# A nanobody against a molybdate transport regulatory protein

The surface this nanobody covers is a stretch of β-strand and nearby loops on a molybdate transport system regulatory protein from Bacteroidota. The sequence shown may be one domain of that protein.

Target: MNTLKGTINSLTISGNLTLIGIKVGHINMSAIVIDTPKTAPYLTVENSISVIFKETEVILAKGNTDLISMRNKIKGVIEKIISEELLSKIIIKSSVGNITSIITTNAVKQLELKIGDEVTAMIKTNEIMLSE

Starting nanobody: QVQLQESGGGLVQAGGSLRLSCAASEHTDSILNMGWFRQAPGKEREFVAAILRNNGVTYYADSVKGRFTISRDNAKRTQYLQMSSLKPEDTAVYYCAAGGRATIGPSPEFYDYWGQGTQVTVSS

The two are predicted to dock like this:
């Protein structure tokens, strides 16, 4: 599990869904939950929050990501690669902390990922979990 | 195009009350968030309060929490800022804001339409 600390900066509410804007250091992240401020009082602007997401839900890109529908994008540098036969663990150093991605070893080879590469870690808004 | 007009500003003694009004020039069915900002001389514009149209969710800046109340009258297409226990540091030009998204938060970017501003002066 990846965990980042942030502050709720905005809430956009539609029916039972809330799109939550979160300030994490200098970057903006988003999460979508099936809750509202009335049903989940922790959904409050300026509230401190933990941003939690699975390592298997972190998508890596080399190069431009402007034409990808992913909303959460964290730029960083590959610090470590731990490869097994089928899966590889990629540790990325970023301005907001270390982020771990688990992708297939074939993807590592196809993208030619190496220590020191600049990458963008991406996470869908619906794969973000929030904890007080 | 939605145009916003503030009214109700003026001079008031510390401890006093004022109610600011903000009227929309057109049908406001597309307006989903409403808010107030203020700007004192020599300072940046700061967030005061916001309300969502459909569910009534409110958010207040810490400096006004407990003293100011934002509300709306859907029939009159008008929103209000009730200001109580006014202090000299509340002296500013107050701006009405509104937008087409049900977003609540302190950033000016969450609002699409802005009024011209109304002066509030609180004397000691």
């Amino acid at each position: 599990m990846n965990t980042l600390k942030g502050t709720i900066n905005s809430l956009t509410i539609s029916g039972n869904l809330t799109l939550i804007g979160i300030k994490v250091g200098h970057i903006n992240m988003s999460a979508i939950v099936i809750d509202t401020p009335k049903t989940a009082p922790y959904l409050t602007v300026e509230n401190s929050i933990s941003v939690i997401f699975k390592e298997t839900e972190v998508i890596l890109a080399k190069g431009n990501t402007d034409l990808i529908s992913m909303r959460n994008k964290i730029k960083g540098v590959i610090e470590k690669i731990i490869s097994e036969e089928l899966l590889s663990k990629i540790i990325i150093k970023s301005s907001v902390g270390n982020i771990t991605s688990i992708i297939t070893t074939n993807a590592v080879k196809q993208l030619e990922l190496k220590i020191g590469d600049e990458v963008t870690a991406m996470i869908k808004t619906n794969e973000i979990m929030l904890s007080e | 195009q939605v145009q916003l007009q503030e009214s109700g500003g003026g001079l008031v003694q510390a401890g006093g009350s004022l109610r600011l009004s903000c009227a929309a020039s057109e049908h406001t069915d597309s307006i989903l968030n409403m808010g107030w900002f203020r700007q004192a001389p020599g300072k940046e514009r700061e967030f005061v309060a916001a309300i969502l149209r459909n569910n009534g969710v409110t958010y207040y800046a810490d400096s006004v929490k407990g003293r100011f109340t934002i509300s709306r009258d859907n029939a009159k297409r008008t929103q209000y800022l009730q200001m109580s226990s006014l202090k000299p540091e509340d002296t500013a030009v107050y701006y009405c804001a509104a937008g087409g998204r049900a977003t609540i938060g302190p950033s000016p970017e969450f609002y699409d339409y802005w009024g011209q501003g109304t002066q509030v002066t609180v004397s000691s």

Numbering runs sequentially along each chain, without an antibody scheme. All structures here are computed, and every outcome is a prediction from the modelled interface, not a measurement. Mutations are always in the nanobody, and each mutant is built on and compared with the running best, initially the starting design.

## The CDR2 and CDR3 contacts

Problem: Tyr59 in CDR2 packs against target Val45 and Glu46 and hydrogen-bonds to Glu46, while Phe110 in CDR3 rests on target Ser10. What does Tyr59Met + Phe110Gly do?

Solution: It ranks worse, with no reliable placement on the target. Methionine lacks tyrosine's hydroxyl and glycine has no side chain, so either loss could be responsible.

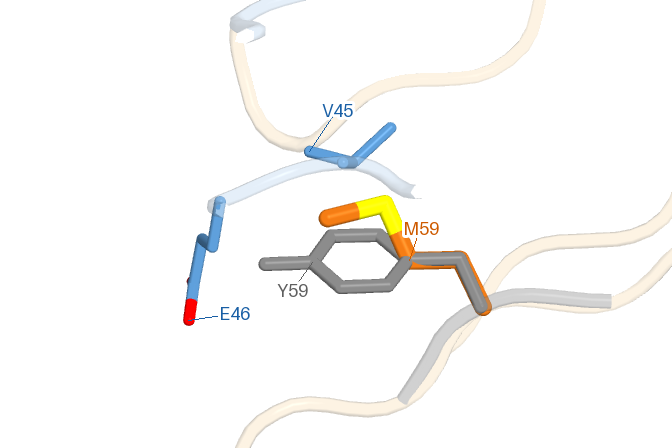
Tyr59Met overlaid on the earlier pose near target Val45 and Glu46, with the old side chain gray, the new one orange and target residues blue. In every panel, a dashed line is a polar contact in that particular model; the discussion ignores those that don't recur across predictions.

Problem: Val57 in CDR2 grazes target Ile13, and Glu109 in CDR3 has no steady contact. How does Val57Ile + Glu109Ser fare?

Solution: This mutant ranks better and becomes the running best. Ile57 packs against target Pro37 and Lys38, though the nanobody's Leu52 loses its packing on Ile13. Isoleucine's extra carbon plausibly helps it reach the target loop, but Ser109, still without steady contact, may also contribute.

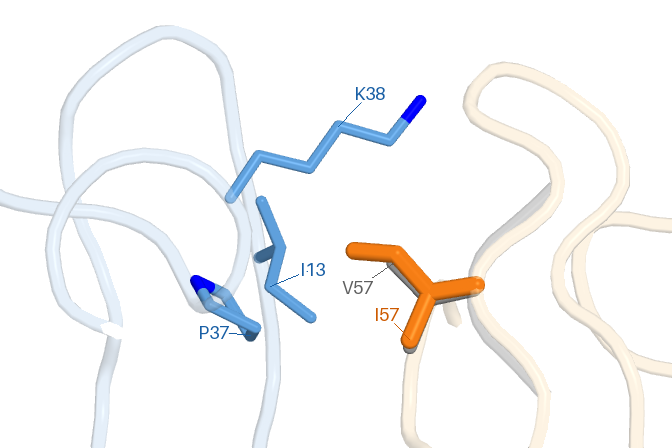
Val57Ile beside target Ile13, Pro37 and Lys38.

## CDR3 along the target strand

Problem: Asn55 hydrogen-bonds to target Lys38 through backbone. Ala102 and Ile104 form backbone-to-backbone hydrogen bonds with target Ile13 and Leu11 respectively, and Ile104 also packs on Leu11. Pro106 brushes target Asn9 and Val45. What comes of Asn55Leu + Ala102Tyr + Ile104Phe + Pro106Ile?

Solution: The ranking is far worse, and no dependable pose emerges. Backbone pairing needs the chains close together, which two new aromatic rings may prevent, though the other mutations could share the blame.

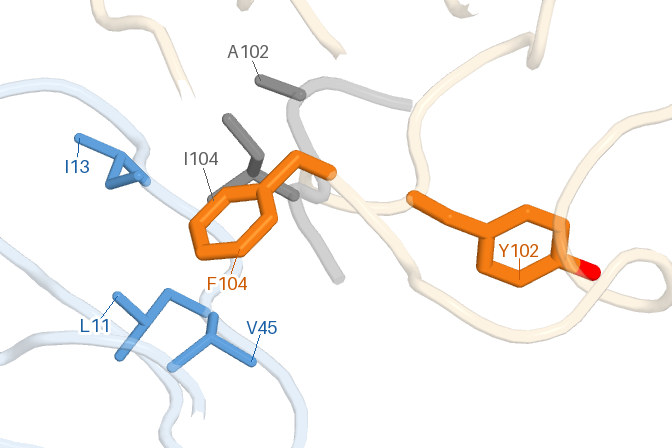
Ala102Tyr and Ile104Phe overlaid on the earlier pose near target Leu11, Ile13 and Val45.

Problem: Tyr59 lies against target Val45 and Glu46, and Ile104 against Leu11. Where does Tyr59Thr + Ile104His rank?

Solution: Far worse, with its position on the target uncertain. Threonine's hydroxyl probably falls short of Glu46, and polar histidine seems a poor partner for leucine.

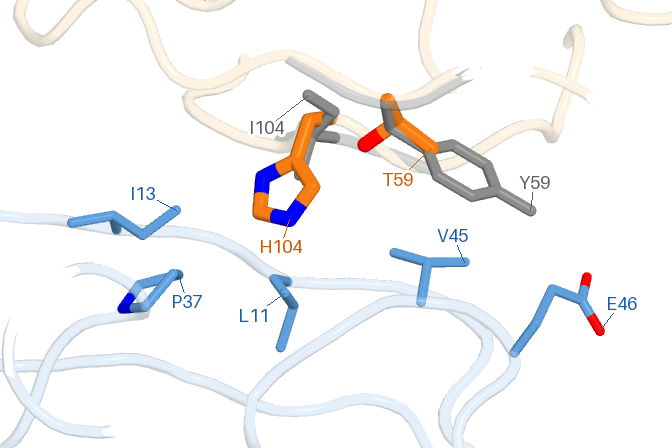
Ile104His and Tyr59Thr overlaid on the earlier pose near target Leu11, Val45 and Glu46.

Problem: With the same contacts in place, what is the effect of Tyr59Gly + Ile104Val?

Solution: The mutant ranks worse and cannot be placed with confidence. Valine keeps isoleucine's branched, nonpolar character, but both mutations remove side-chain atoms, probably leaving the target less well covered.

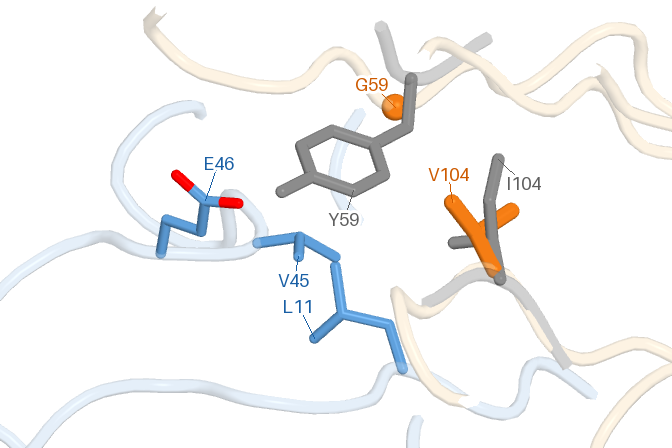
Ile104Val and Tyr59Gly beside target Leu11, Val45 and Glu46.

Problem: Thr103 hydrogen-bonds to target Thr12, next to Ile104 on Leu11. How does Thr103Ile + Ile104Asn compare?

Solution: It ranks far worse and has no settled pose. The pair reverses a polar-then-nonpolar pattern that appears to match the target's threonine and leucine.

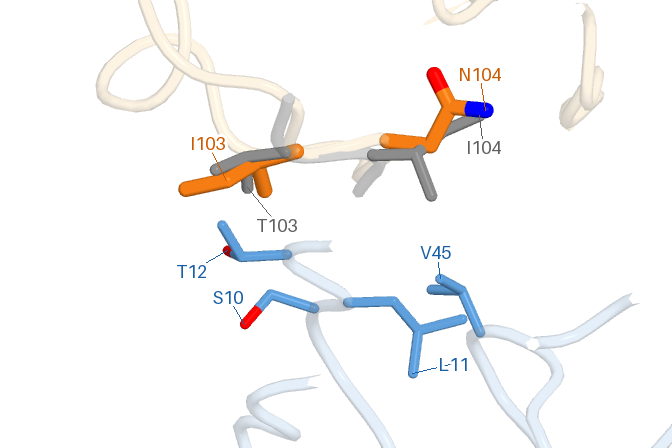
Ile104Asn and Thr103Ile overlaid on the earlier pose near target Leu11 and Thr12.

## The periphery

Problem: Neither Met34 in CDR1 nor Asn54 in CDR2 touches the target steadily. What happens with Met34Leu + Asn54Asp?

Solution: The result ranks far better and is the new running best. Neither new residue makes a steady contact, so the contacts do not explain the gain. An indirect effect on loop shape or overall charge is possible.

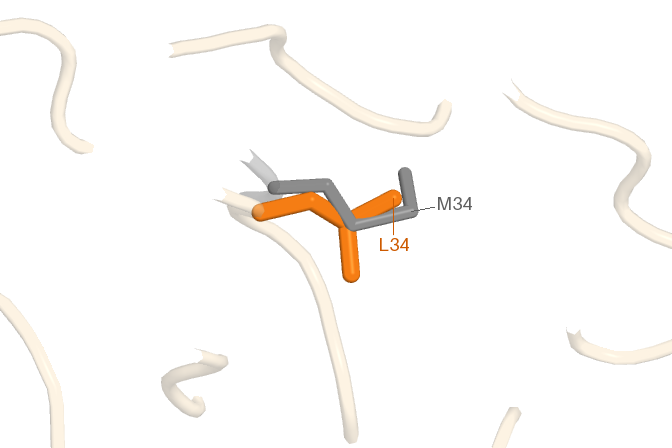
Met34Leu, with no target residue near enough to draw.

Problem: Gly105 skims target Asn9, and Phe110 packs on Ser10. What follows from Gly105Asp + Phe110Asp?

Solution: A far worse ranking follows, without a trustworthy pose. Neither neighbouring target residue offers a positive charge to the aspartates, and losing glycine may also restrict how CDR3 bends.

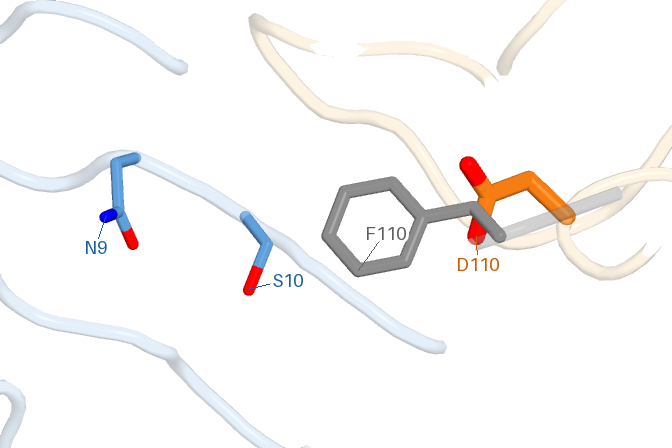
Phe110Asp beside target Asn9 and Ser10.

## The strand opposite Leu11, Thr12 and Ile13

Problem: Ala102 pairs with the backbone of target Ile13, while Thr103 packs on and hydrogen-bonds to Thr12. How does Ala102Ile + Thr103Val do?

Solution: This pair ranks far worse, and its docking is unresolved. Valine has threonine's shape without its hydroxyl, and isoleucine may crowd the backbone pairing. Either could explain the drop.

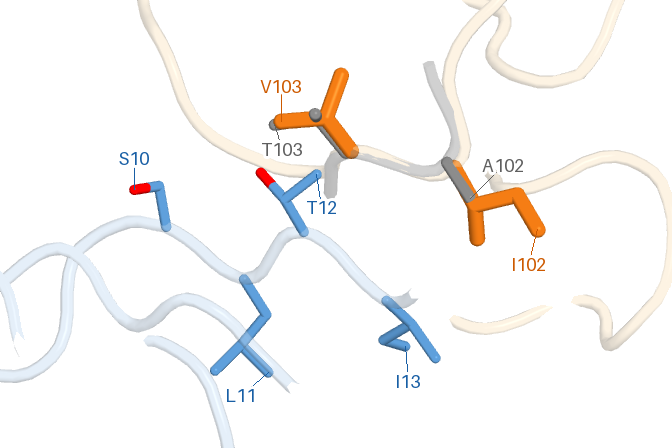
Ala102Ile and Thr103Val beside target Leu11, Thr12 and Ile13.

Problem: Ala102 and Ile104 hold the backbone of target Ile13 and Leu11. What does Ala102Gln + Ile104Gln bring?

Solution: It ranks far worse, with no convincing pose. Glutamine can make the same backbone bonds in principle, so its long polar side chain is the likelier problem beside these hydrophobic residues.

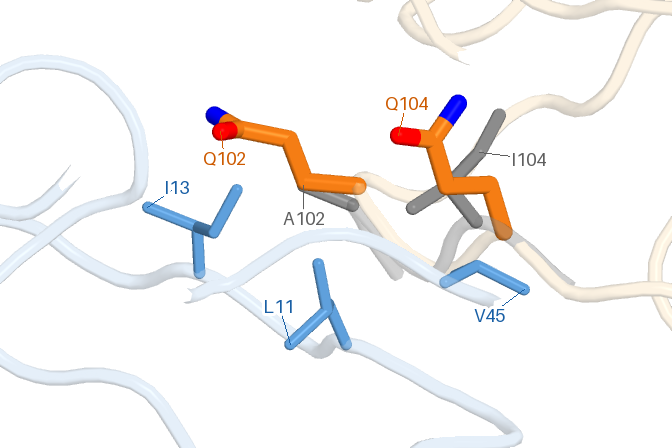
Ile104Gln and Ala102Gln beside target Leu11, Ile13 and Val45.

Problem: Asn33 in CDR1 has no steady contact, while Ile104 both pairs with and packs on target Leu11. How is Asn33Ser + Ile104Leu ranked?

Solution: It ranks worse. Leu104 keeps the backbone bond but loses the packing, Ser33 makes no steady contact, and the nanobody's Arg101 gains packing on target Thr12. The lost packing suggests that branching matters at 104 even between isomers, although that mutation is not tested alone.

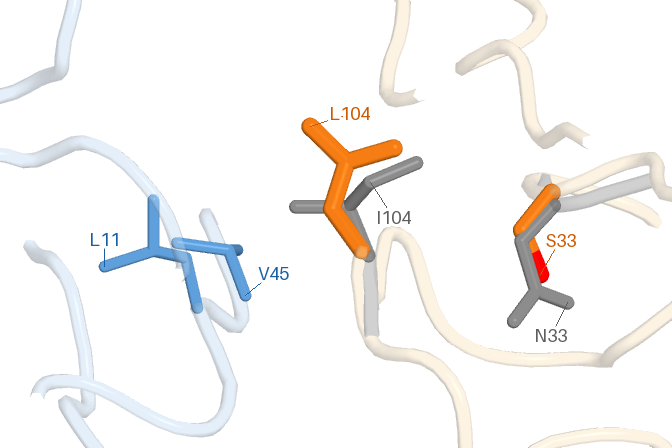
Ile104Leu and Asn33Ser, with target Leu11 and Val45.

## CDR2 and CDR3 around Ile13 and Glu46

Problem: Leu52 now only grazes target Ile13, and Tyr59 still engages Val45 and Glu46. What about Leu52Tyr + Tyr59Leu?

Solution: The mutant ranks far worse and finds no clear placement. Leucine's side chain cannot hydrogen-bond to Glu46, and a ring at 52 may be too bulky.

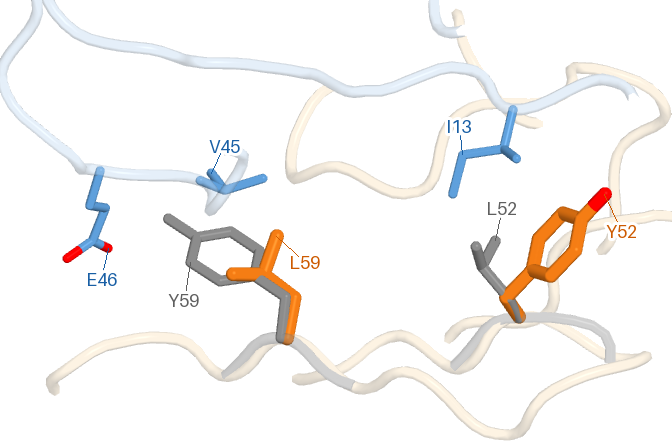
Tyr59Leu and Leu52Tyr overlaid on the earlier pose near target Ile13, Val45 and Glu46.

Problem: Tyr59 hydrogen-bonds to target Glu46, and Ala102 to the backbone of Ile13. How does Tyr59Lys + Ala102Gln turn out?

Solution: Its rank is far worse and its pose uncertain. Lysine could pair with glutamate but lacks a flat ring for packing. Gln102 has already appeared in a far worse mutant, so lysine may not be the cause.

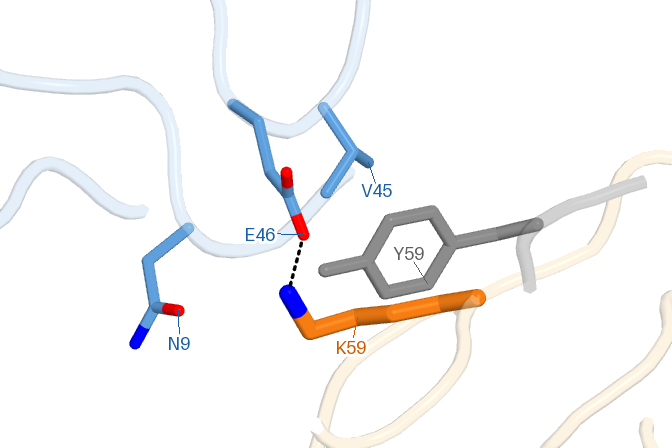
Tyr59Lys beside target Asn9, Val45 and Glu46.

Problem: Ala102 pairs with target Ile13, and Pro106 lightly touches Asn9. Where does Ala102His + Pro106Asn land?

Solution: It ranks far worse, lacking a reliable pose. Histidine may crowd the strand, while removing proline may loosen the loop.

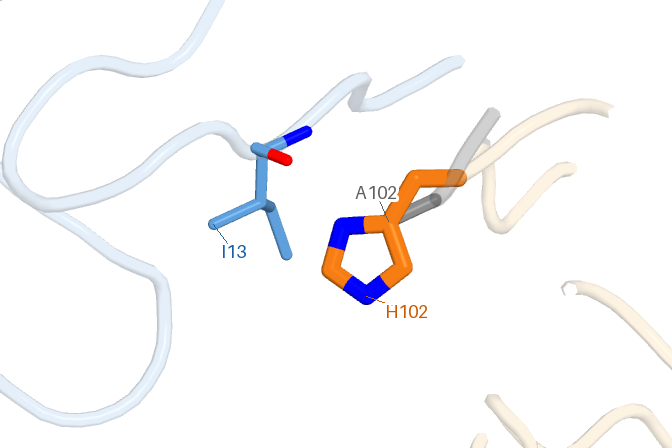
Ala102His beside target Ile13.

Problem: Leu52, Arg101 and Pro106 brush target Ile13, Thr12 and Asn9 respectively, and Ala102 pairs with Ile13. What does Leu52Tyr + Arg101Phe + Ala102Ser + Pro106Val do?

Solution: The combination ranks far worse, and no firm pose results. Serine is small, so bulk at 102 is an unlikely explanation here. Its polarity, the new rings or the lost proline could each matter.

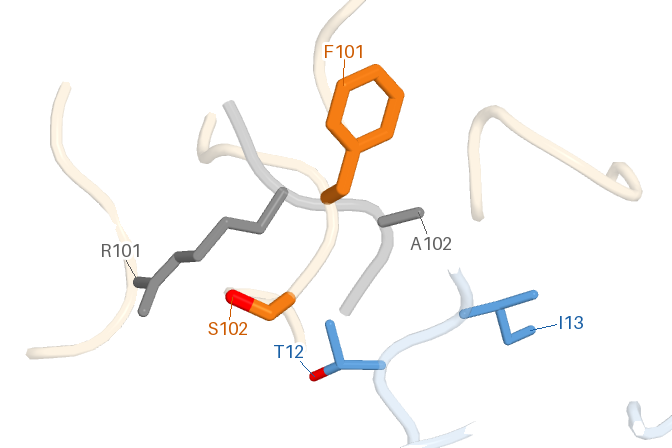
Ala102Ser and Arg101Phe overlaid on the earlier pose near target Thr12 and Ile13.

## The rim of the interface

Problem: Asn33 and Tyr111 have no steady contacts, Asn55 now just grazes target Ile13, and Phe110 packs on Ser10. How does Asn33Ser + Asn55Glu + Phe110His + Tyr111Phe fare?

Solution: It ranks better and takes over as the running best. Glu55 and His110 only brush Ile13 and Ser10, and Ser33 and Phe111 make no steady contact. The nanobody's Arg101 gains packing on target Thr12, as in the earlier Ser33 mutant. That hints at an indirect effect of Ser33, but no single mutation can be credited.

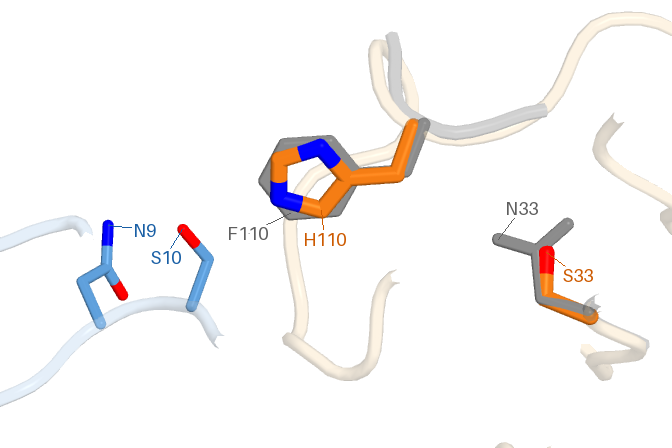
Phe110His and Asn33Ser, with target Asn9 and Ser10.

Problem: Glu55 grazes target Ile13, and Gly105 skims Asn9, Ser10 and Val45. What is the result of Glu55Asn + Gly105Leu?

Solution: This mutant ranks far worse, with no dependable placement. Earlier running bests carry Asn55, so suspicion falls on Leu105, which may not fit where glycine passes close to the target.

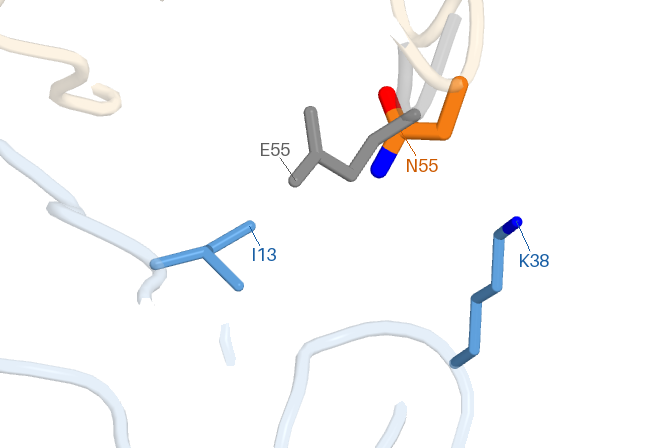
Glu55Asn overlaid on the earlier pose near target Ile13 and Lys38.

## The whole interface

The overall best carries Val57Ile + Glu109Ser, Met34Leu + Asn54Asp, and Asn33Ser + Asn55Glu + Phe110His + Tyr111Phe. It ranks far better than the start, and its predicted interface is moderately confident.

Final nanobody: QVQLQESGGGLVQAGGSLRLSCAASEHTDSILSLGWFRQAPGKEREFVAAILRDEGITYYADSVKGRFTISRDNAKRTQYLQMSSLKPEDTAVYYCAAGGRATIGPSPSHFDYWGQGTQVTVSS

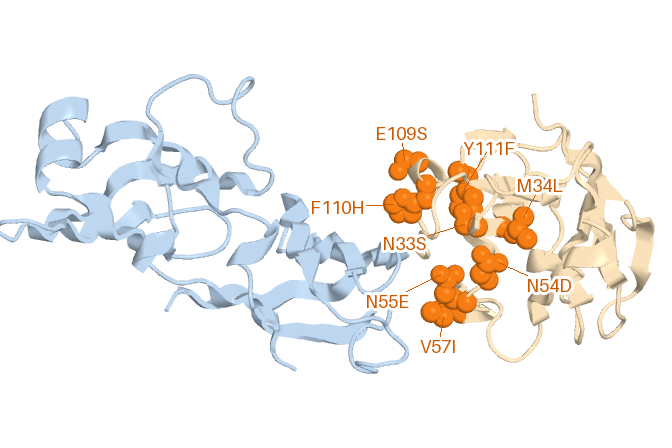
The final complex, with the target pale blue, the nanobody pale orange and side chains that differ from the start as orange spheres.

The predictions favor a CDR3 that lies along the target strand: small, nonpolar Ala102 pairing with the backbone of Ile13, Thr103 offering a hydroxyl to Thr12, and β-branched Ile104 pairing with and packing on Leu11. Arg101 adds packing on target Thr12. In CDR2, they favor a ring with a hydroxyl, Tyr59, against target Val45 and Glu46, and hydrophobic Ile57 against Pro37.

Every mutant that alters nanobody position 59, 102, 103 or 104 ranks worse, as does every one that replaces Gly105 or Pro106. Because mutations always come in groups, these preferences remain inferences. The predictions favor preserving that core and varying its surroundings, while avoiding bulk at 102 and 105, polar side chains at 104, and loss of the hydroxyls at 59 and 103.